Q: What are the two sequences?

A: The target is an iron-sulfur cluster assembly accessory protein from Clostridia: MEFTFDEKAKNALNELIENSSEEYVRIKVFYGCGRPAYDLYPDFKSDEDEEVIISGIKFVVNKKDVRACNKLEIKYDKEVFNKGFYIRDLD

The starting binder is a nanobody: QVQLVESGGGLVQAEGSLRLSCLVSGDWLGVHVMGWYRQAPGKQREFVARIDDEGRIYYADSVRGRFTISKDNSKKTLYLQMGSLQPEDTAVYYCRLIGFAIYWGQGTQVTVSS

Modelled complex:
């Protein structure tokens, strides 16, 4: 799993985790009538998860979803969304 | 847009019980996680309990076995049943909802006297 993000997104991810008791950034995958959609939020790690650490940030993805998370770009724009994050599949 | 309104806080003696409620108004779609956090005076806000959209439940070690989180989807309400309350449980309790965005309630005060 390869996740890319600029400094703005990195700072926002660190702030998300620092403001939460959960240690991990969960990548949530939604399957529909096309390419998967993604969201992220603070979570705990379980035995059903695969972990990756990128730039000091701990991510978890459910093992069933690892194939959908091969190459993702994480972007942050506070002005567009309340949570500010959006994820693009680069694969 | 989502709004969260907590209720059920108050003053209770040690070993007592309280039930907190969090009413969710607005869009219920796409909810990933609902939970409770608390903040005692002079401390950082800490995790208490959460329930996710797959029904997985997590508790902080300090409340495990004493507190029970539940939700009623038809009433759009999250609950926290607090038993065997101790003075160290004194805090403002916040409801948190993670969906399209992260939403917090205004909080409800719980005070446990010895």
């Amino acid at each position: 799993m390869e996740f890319t993000f600029d400094e703005k997104a990195k700072n926002a991810l660190n702030e998300l985790i620092e403001n939460s008791s959960e240690e991990y950034v969960r990548i949530k995958v939604f399957y529909g009538c096309g390419r998967p959609a993604y969201d992220l939020y603070p979570d705990f790690k379980s035995d059903e998860d695969e972990e990756v650490i990128i730039s000091g940030i701990k991510f978890v993805v459910n093992k069933k979803d690892v194939r959908a998370c091969n190459k993702l770009e994480i972007k942050y724009d506070k002005e567009v969304f309340n949570k500010g994050f959006y994820i693009r599949d680069l694969d | 847009q989502v709004q969260l309104v907590e209720s059920g806080g108050g003053l209770v003696q040690a070993e007592g019980s309280l039930r907190l409620s969090c009413l969710v108004s607005g869009d219920w779609l796409g909810v990933h996680v609902m939970g409770w956090y608390r903040q005692a005076p002079g401390k950082q806000r800490e995790f208490v309990a959460r329930i996710d959209d797959e029904g997985r439940i997590y508790y902080a070690d300090s409340v495990r076995g004493r507190f029970t989180i539940s939700k009623d989807n038809s009433k759009k309400t999250l609950y926290l049943q607090m038993g065997s309350l101790q003075p160290e449980d004194t805090a403002v309790y916040y409801c948190r909802l993670i969906g399209f965005a992260i939403y917090w309630g205004q909080g409800t005060q719980v005070t446990v006297s010895s």

Q: Where is the site?

A: It centres on the target's strand residues R26, K28, F30, D39 and Y41 to D43, along with loop residues including E22, F44 and F81 to K83. Numbering is sequential along each chain, with no antibody scheme. All structures and outcomes here are computed predictions, untested by experiment.

Q: The first design edits the binder from D to G at position 53 and A to I at position 101. How does it fare?

A: It ranks far lower than the start, which remains the incumbent, or running best. In CDR2, glycine gives up D53's salt bridge to the target's K28. In CDR3, A101 grazed the target's K83, while isoleucine makes no lasting contact. The lost bridge is a plausible cause, but the edits are not separated.

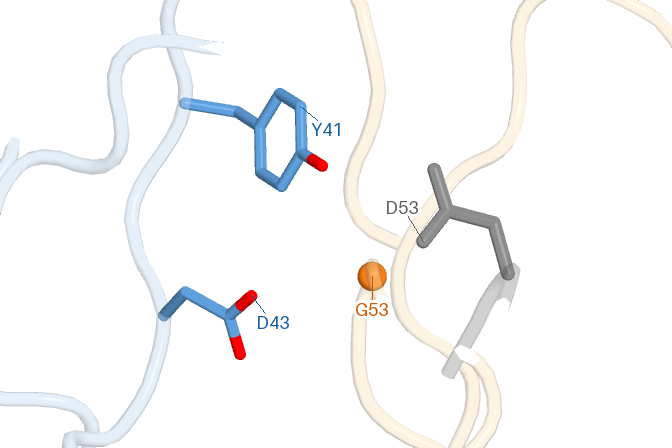
D to G at position 53 near target Y41 and D43, with the old binder laid onto the new pose (old side chain gray, new orange, target residues blue). Only one of the repeated predictions is pictured each time, with dashes for its possible hydrogen bonds; the discussion ignores those that don't recur across predictions.

Q: What about I to M at position 102?

A: It underperforms in silico. This CDR3 isoleucine rested against the target's K83, whereas the longer, more flexible methionine reaches the target's L16, Y41 and P42. Touching more residues need not mean a better fit.

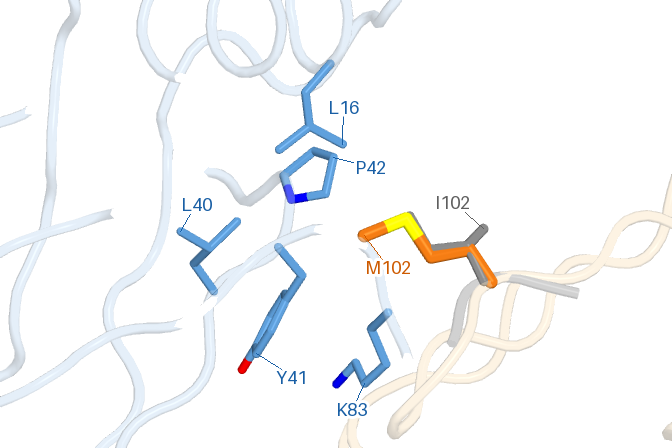
I to M at position 102, with target L16, Y41, P42 and K83.

Q: And V to A at position 33?

A: It ranks higher and becomes the incumbent. Valine in CDR1 leaned on the target's Y41, and alanine loses that contact. Elsewhere, the binder's I102 gains the target's P42, and the binder's D52 approaches the like-charged target D43. The smaller side chain may let the surfaces settle together differently.

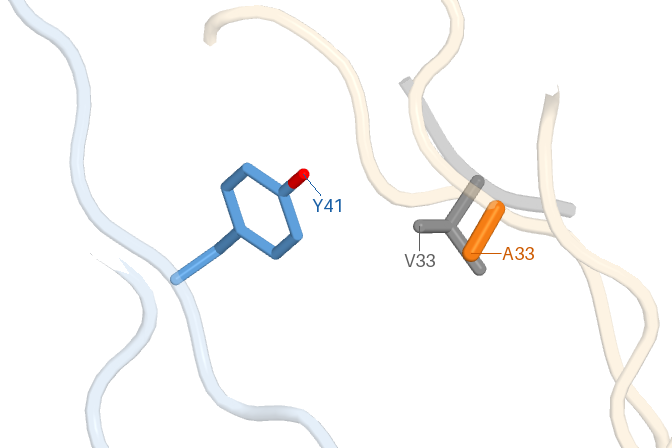
V to A at position 33, with target Y41.

Q: What does R to E at position 50 do?

A: The design ranks far lower. This CDR2 arginine formed salt bridges with the target's E22 and D43, hydrogen-bonded to its P42 backbone and lay against its F44. With glutamate, no reliable binding arrangement is predicted, probably because the acidic patch has lost its positive partner.

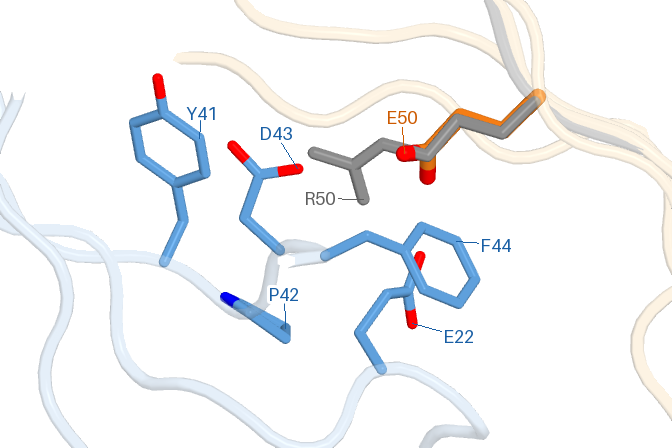
R to E at position 50, laid onto the earlier pose, with target E22, P42, D43 and F44.

Q: How about W to I at position 28 with Y to N at position 58?

A: The pair outperforms the incumbent in silico and is carried forward. Neither residue at CDR1 position 28 holds a target contact, and at position 58 in CDR2, asparagine meets the target's F44 as tyrosine did. The contacts don't explain the gain, and neither edit can be credited alone.

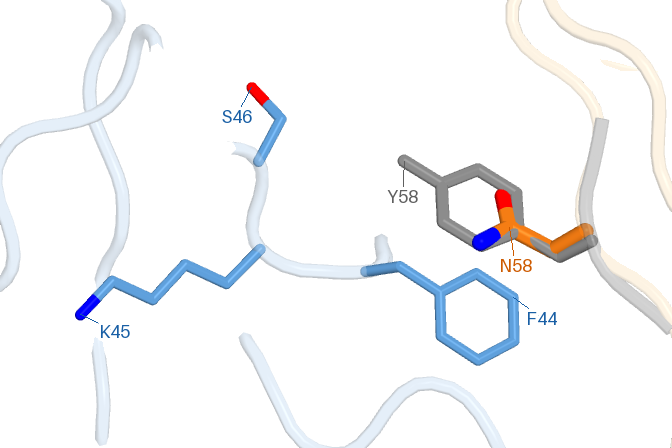
Y to N at position 58, with target F44, K45 and S46.

Q: And N to G at position 58?

A: That ranks lower. Having no side chain, glycine loses the contact with the target's F44. Contacts also rearrange around the binder's H32 and F100, but the result suggests that something should cover the F44 ring.

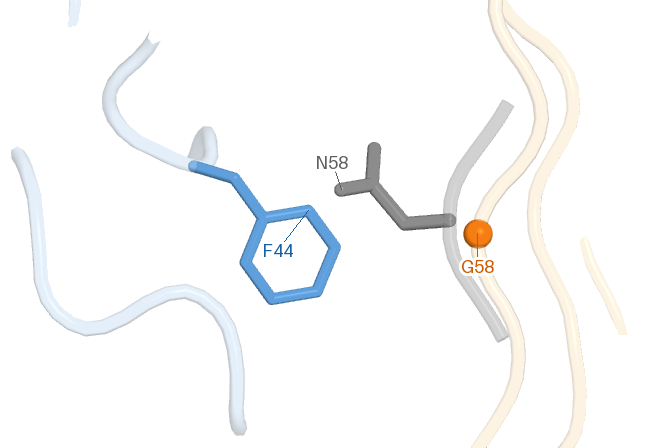
N to G at position 58, with target F44.

Q: What about N to D at position 58?

A: It underperforms in silico by a wide margin. The contact with the target's F44 disappears and the pose shifts. Aspartate is about the size of asparagine, so its charge is the likely problem near a target surface carrying D43 and E48.

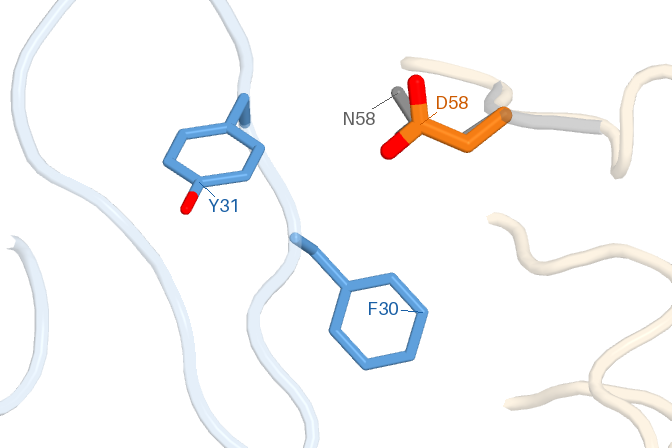
N to D at position 58, with the old binder laid onto the new pose and target F30 and Y31.

Q: How does H to Q at position 32 compare?

A: It ranks below the incumbent. The CDR1 histidine sat against the target's F30, D39 and Y41 and hydrogen-bonded to D39. Glutamine keeps only Y41, which suggests that a flat, polar ring suits this aromatic and acidic spot better than a flexible amide.

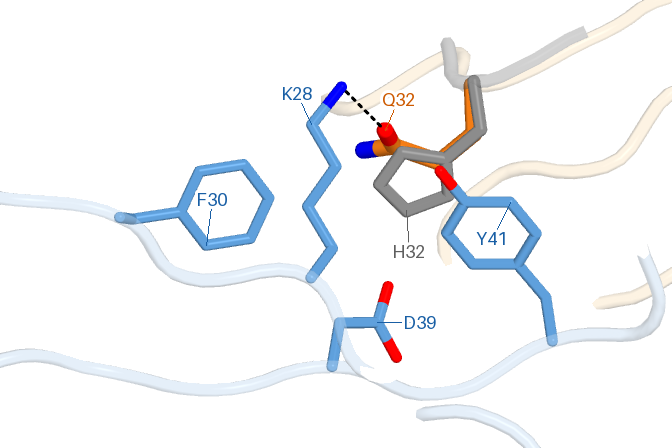
H to Q at position 32, with target F30, D39 and Y41.

Q: What comes of N to L at position 58 with I to V at position 98?

A: The design ranks far lower. Leucine still touches the target's F44, and valine in CDR3 still touches the target's Y41. However, the binder's R50 loses its salt bridge to target E22, and the binder's F47 leaves target S21. Those indirect losses may explain the drop, though either edit could be responsible.

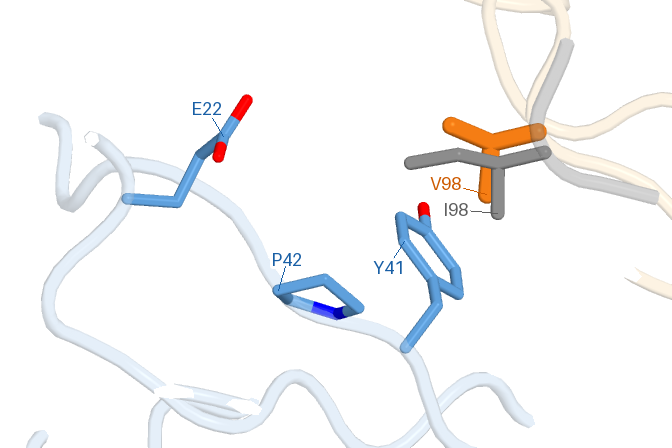
I to V at position 98, with target E22, Y41 and P42.

Q: And F to Q at position 100?

A: It ranks about level, so the incumbent stays. The CDR3 phenylalanine rested on the target's N82 and K83, which glutamine only brushes. In this design, that packing seems to contribute little.

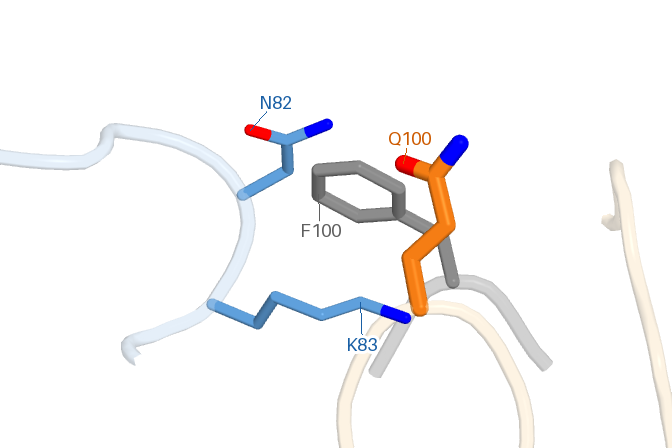
F to Q at position 100, with target N82 and K83.

Q: What about R to H at position 50?

A: This underperforms heavily in silico, and no dependable pose emerges. Histidine is shorter and mostly uncharged, so it probably cannot span the target's E22 and D43 as arginine does.

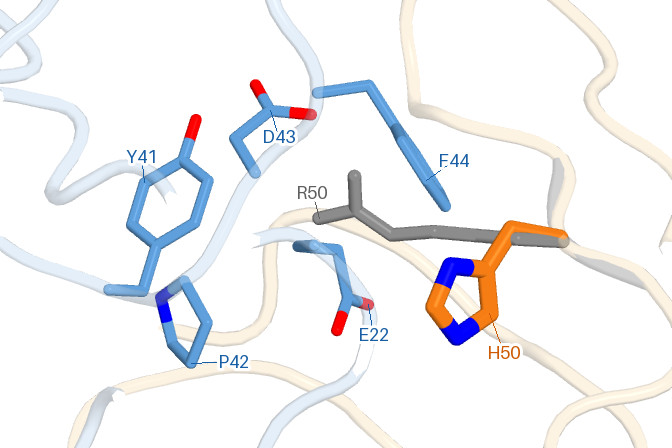
R to H at position 50, laid onto the earlier pose, with target E22, P42, D43 and F44.

Q: And V to I at position 31?

A: The ranking is essentially unchanged, and the edit is not kept. Neither side chain at this CDR1 position engages the target consistently.

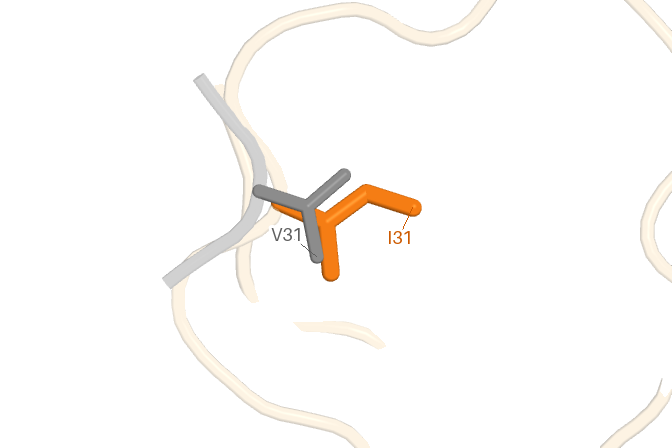
V to I at position 31, with no target residue near enough to draw.

Q: How does R to H at position 96 fare?

A: It ranks lower. The CDR3 arginine made a salt bridge with the target's E22, while histidine holds no target contact, perhaps for lack of reach. The binder's I102 also moves from target P42 to target K83.

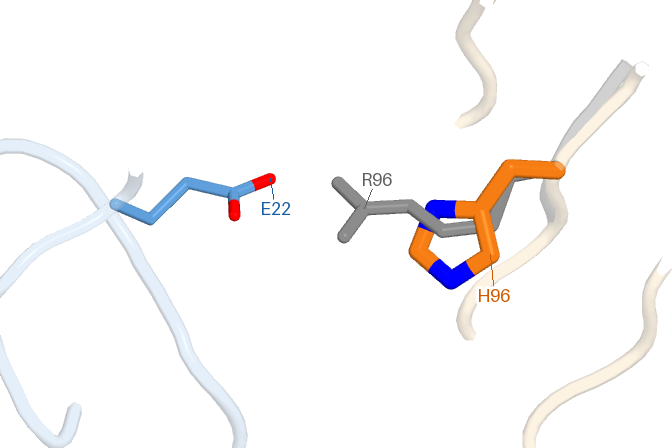
R to H at position 96, with target E22.

Q: What does G to V at position 30 do?

A: It outperforms the incumbent in silico and replaces it. Glycine in CDR1 had no lasting contact, and valine just skims the target's F30. More changes nearby: the binder's H32 gains target K28, and the binder's F100 gains target F30 and D39, although F100's packing on target K83 and I102's on target P42 are lost. Valine may steady CDR1 and help seat its neighbours.

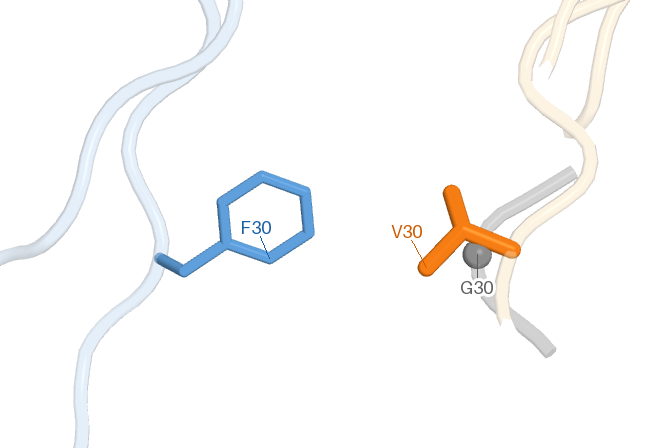
G to V at position 30, with target F30.

Q: What about R to A at position 56 with F to Q at position 100?

A: Together they rank lower. In CDR2, R56 touched the target's S46 and lay near its like-charged R26, while alanine contacts nothing steadily. Glutamine keeps a backbone hydrogen bond to target K83 but loses F100's packing against target F30, D39, F81 and N82. The ring may matter more now that it has more partners, but the edit at position 56 could also account for the drop.

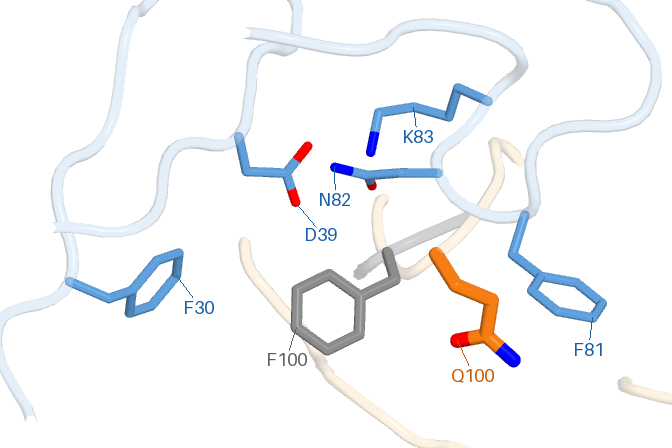
F to Q at position 100, with target F30, D39, F81, N82 and K83.

Q: And D to V at position 53?

A: It ranks far below the incumbent. Valine cannot make the salt bridge to the target's K28, and the binder adopts a different pose. As a lone edit, it strengthens the inference that this charge pair helps position the nanobody.

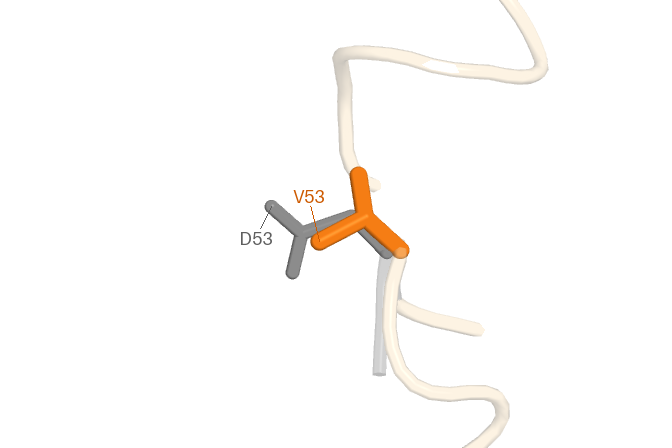
D to V at position 53, with the old binder laid onto the new pose and no target residue near enough to draw.

Q: How about R to Y at position 96?

A: It ranks on a par with the incumbent, which stays. Tyrosine replaces the salt bridge to the target's E22 with a hydrogen bond and packing, and the binder's framework Y37 gains a hydrogen bond to target S20. Reaching E22 with a hydrogen-bond donor appears to suffice here, even without a charge.

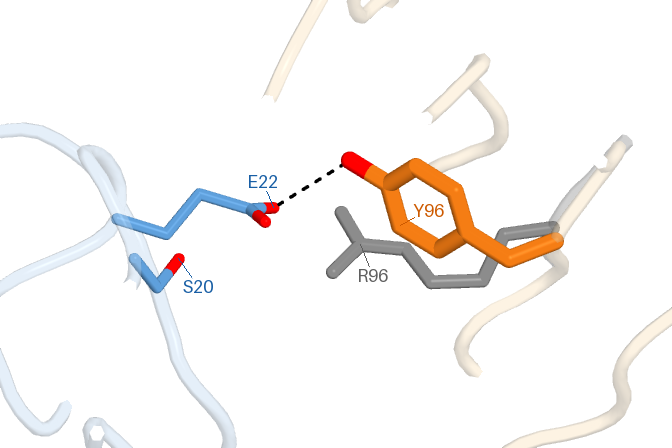
R to Y at position 96, with target S20 and E22.

Q: What happens with R to S at position 50?

A: The design ranks far lower, and its placement on the target is uncertain. Serine has neither the length nor the charge to reproduce arginine's links to the target's E22, D43 and P42 backbone.

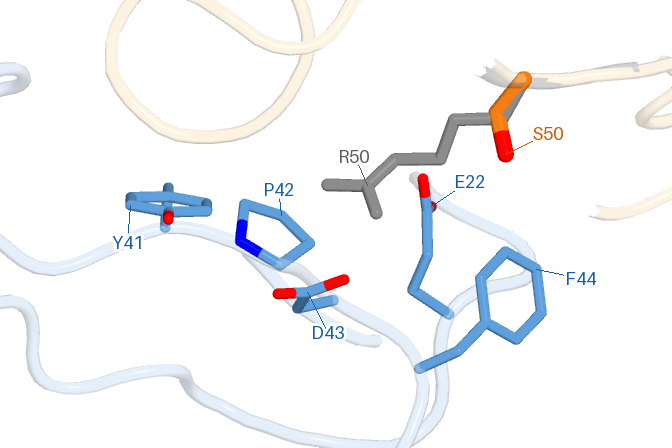
R to S at position 50, laid onto the earlier pose, with target E22, P42, D43 and F44.

Q: And R to K at position 56?

A: It ranks about the same and is not adopted. Lysine trades the contact with the target's S46 for a salt bridge to its D43, while staying near its positive R26. The new bridge brings no evident net gain.

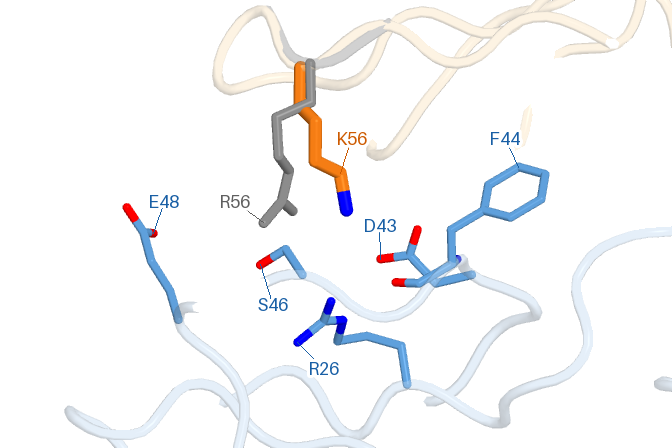
R to K at position 56, with target R26, D43 and S46.

Q: Which design is best overall?

A: The one combining W to I at position 28, G to V at position 30, V to A at position 33 and Y to N at position 58. It ranks far higher than the start and has a confidently predicted interface: QVQLVESGGGLVQAEGSLRLSCLVSGDILVVHAMGWYRQAPGKQREFVARIDDEGRINYADSVRGRFTISKDNSKKTLYLQMGSLQPEDTAVYYCRLIGFAIYWGQGTQVTVSS

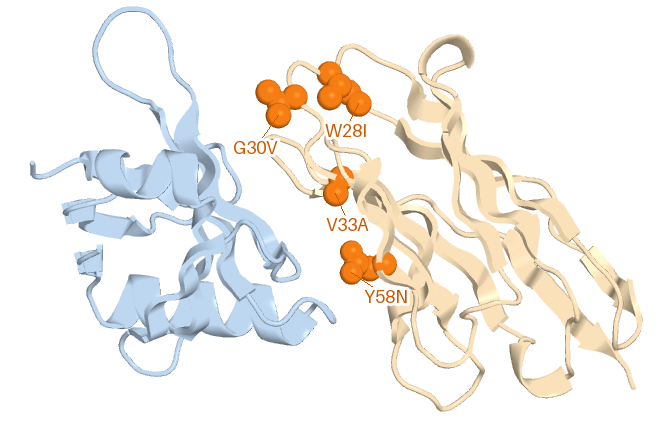
The final complex, target pale blue and binder pale orange, with side chains that differ from the start as orange spheres.

Q: What does this target want from a binder?

A: The predictions favor two charged anchors on the binder: R50 across target E22 and D43, and D53 against target K28. They also favor H32 beside target F30, D39 and Y41, and a long hydrogen-bond donor at position 96, arginine or tyrosine, reaching target E22.

Around these, the binder does best with a small alanine at position 33, valine at 30, isoleucine at 102 and a neutral asparagine at 58 against target F44. F100 may be worth keeping once V30 is present, while positions 31 and 56 tolerate the conservative edits tried. The predictions disfavor replacing either anchor, putting glycine or a negative charge at position 58, and losing contact with the target at position 96.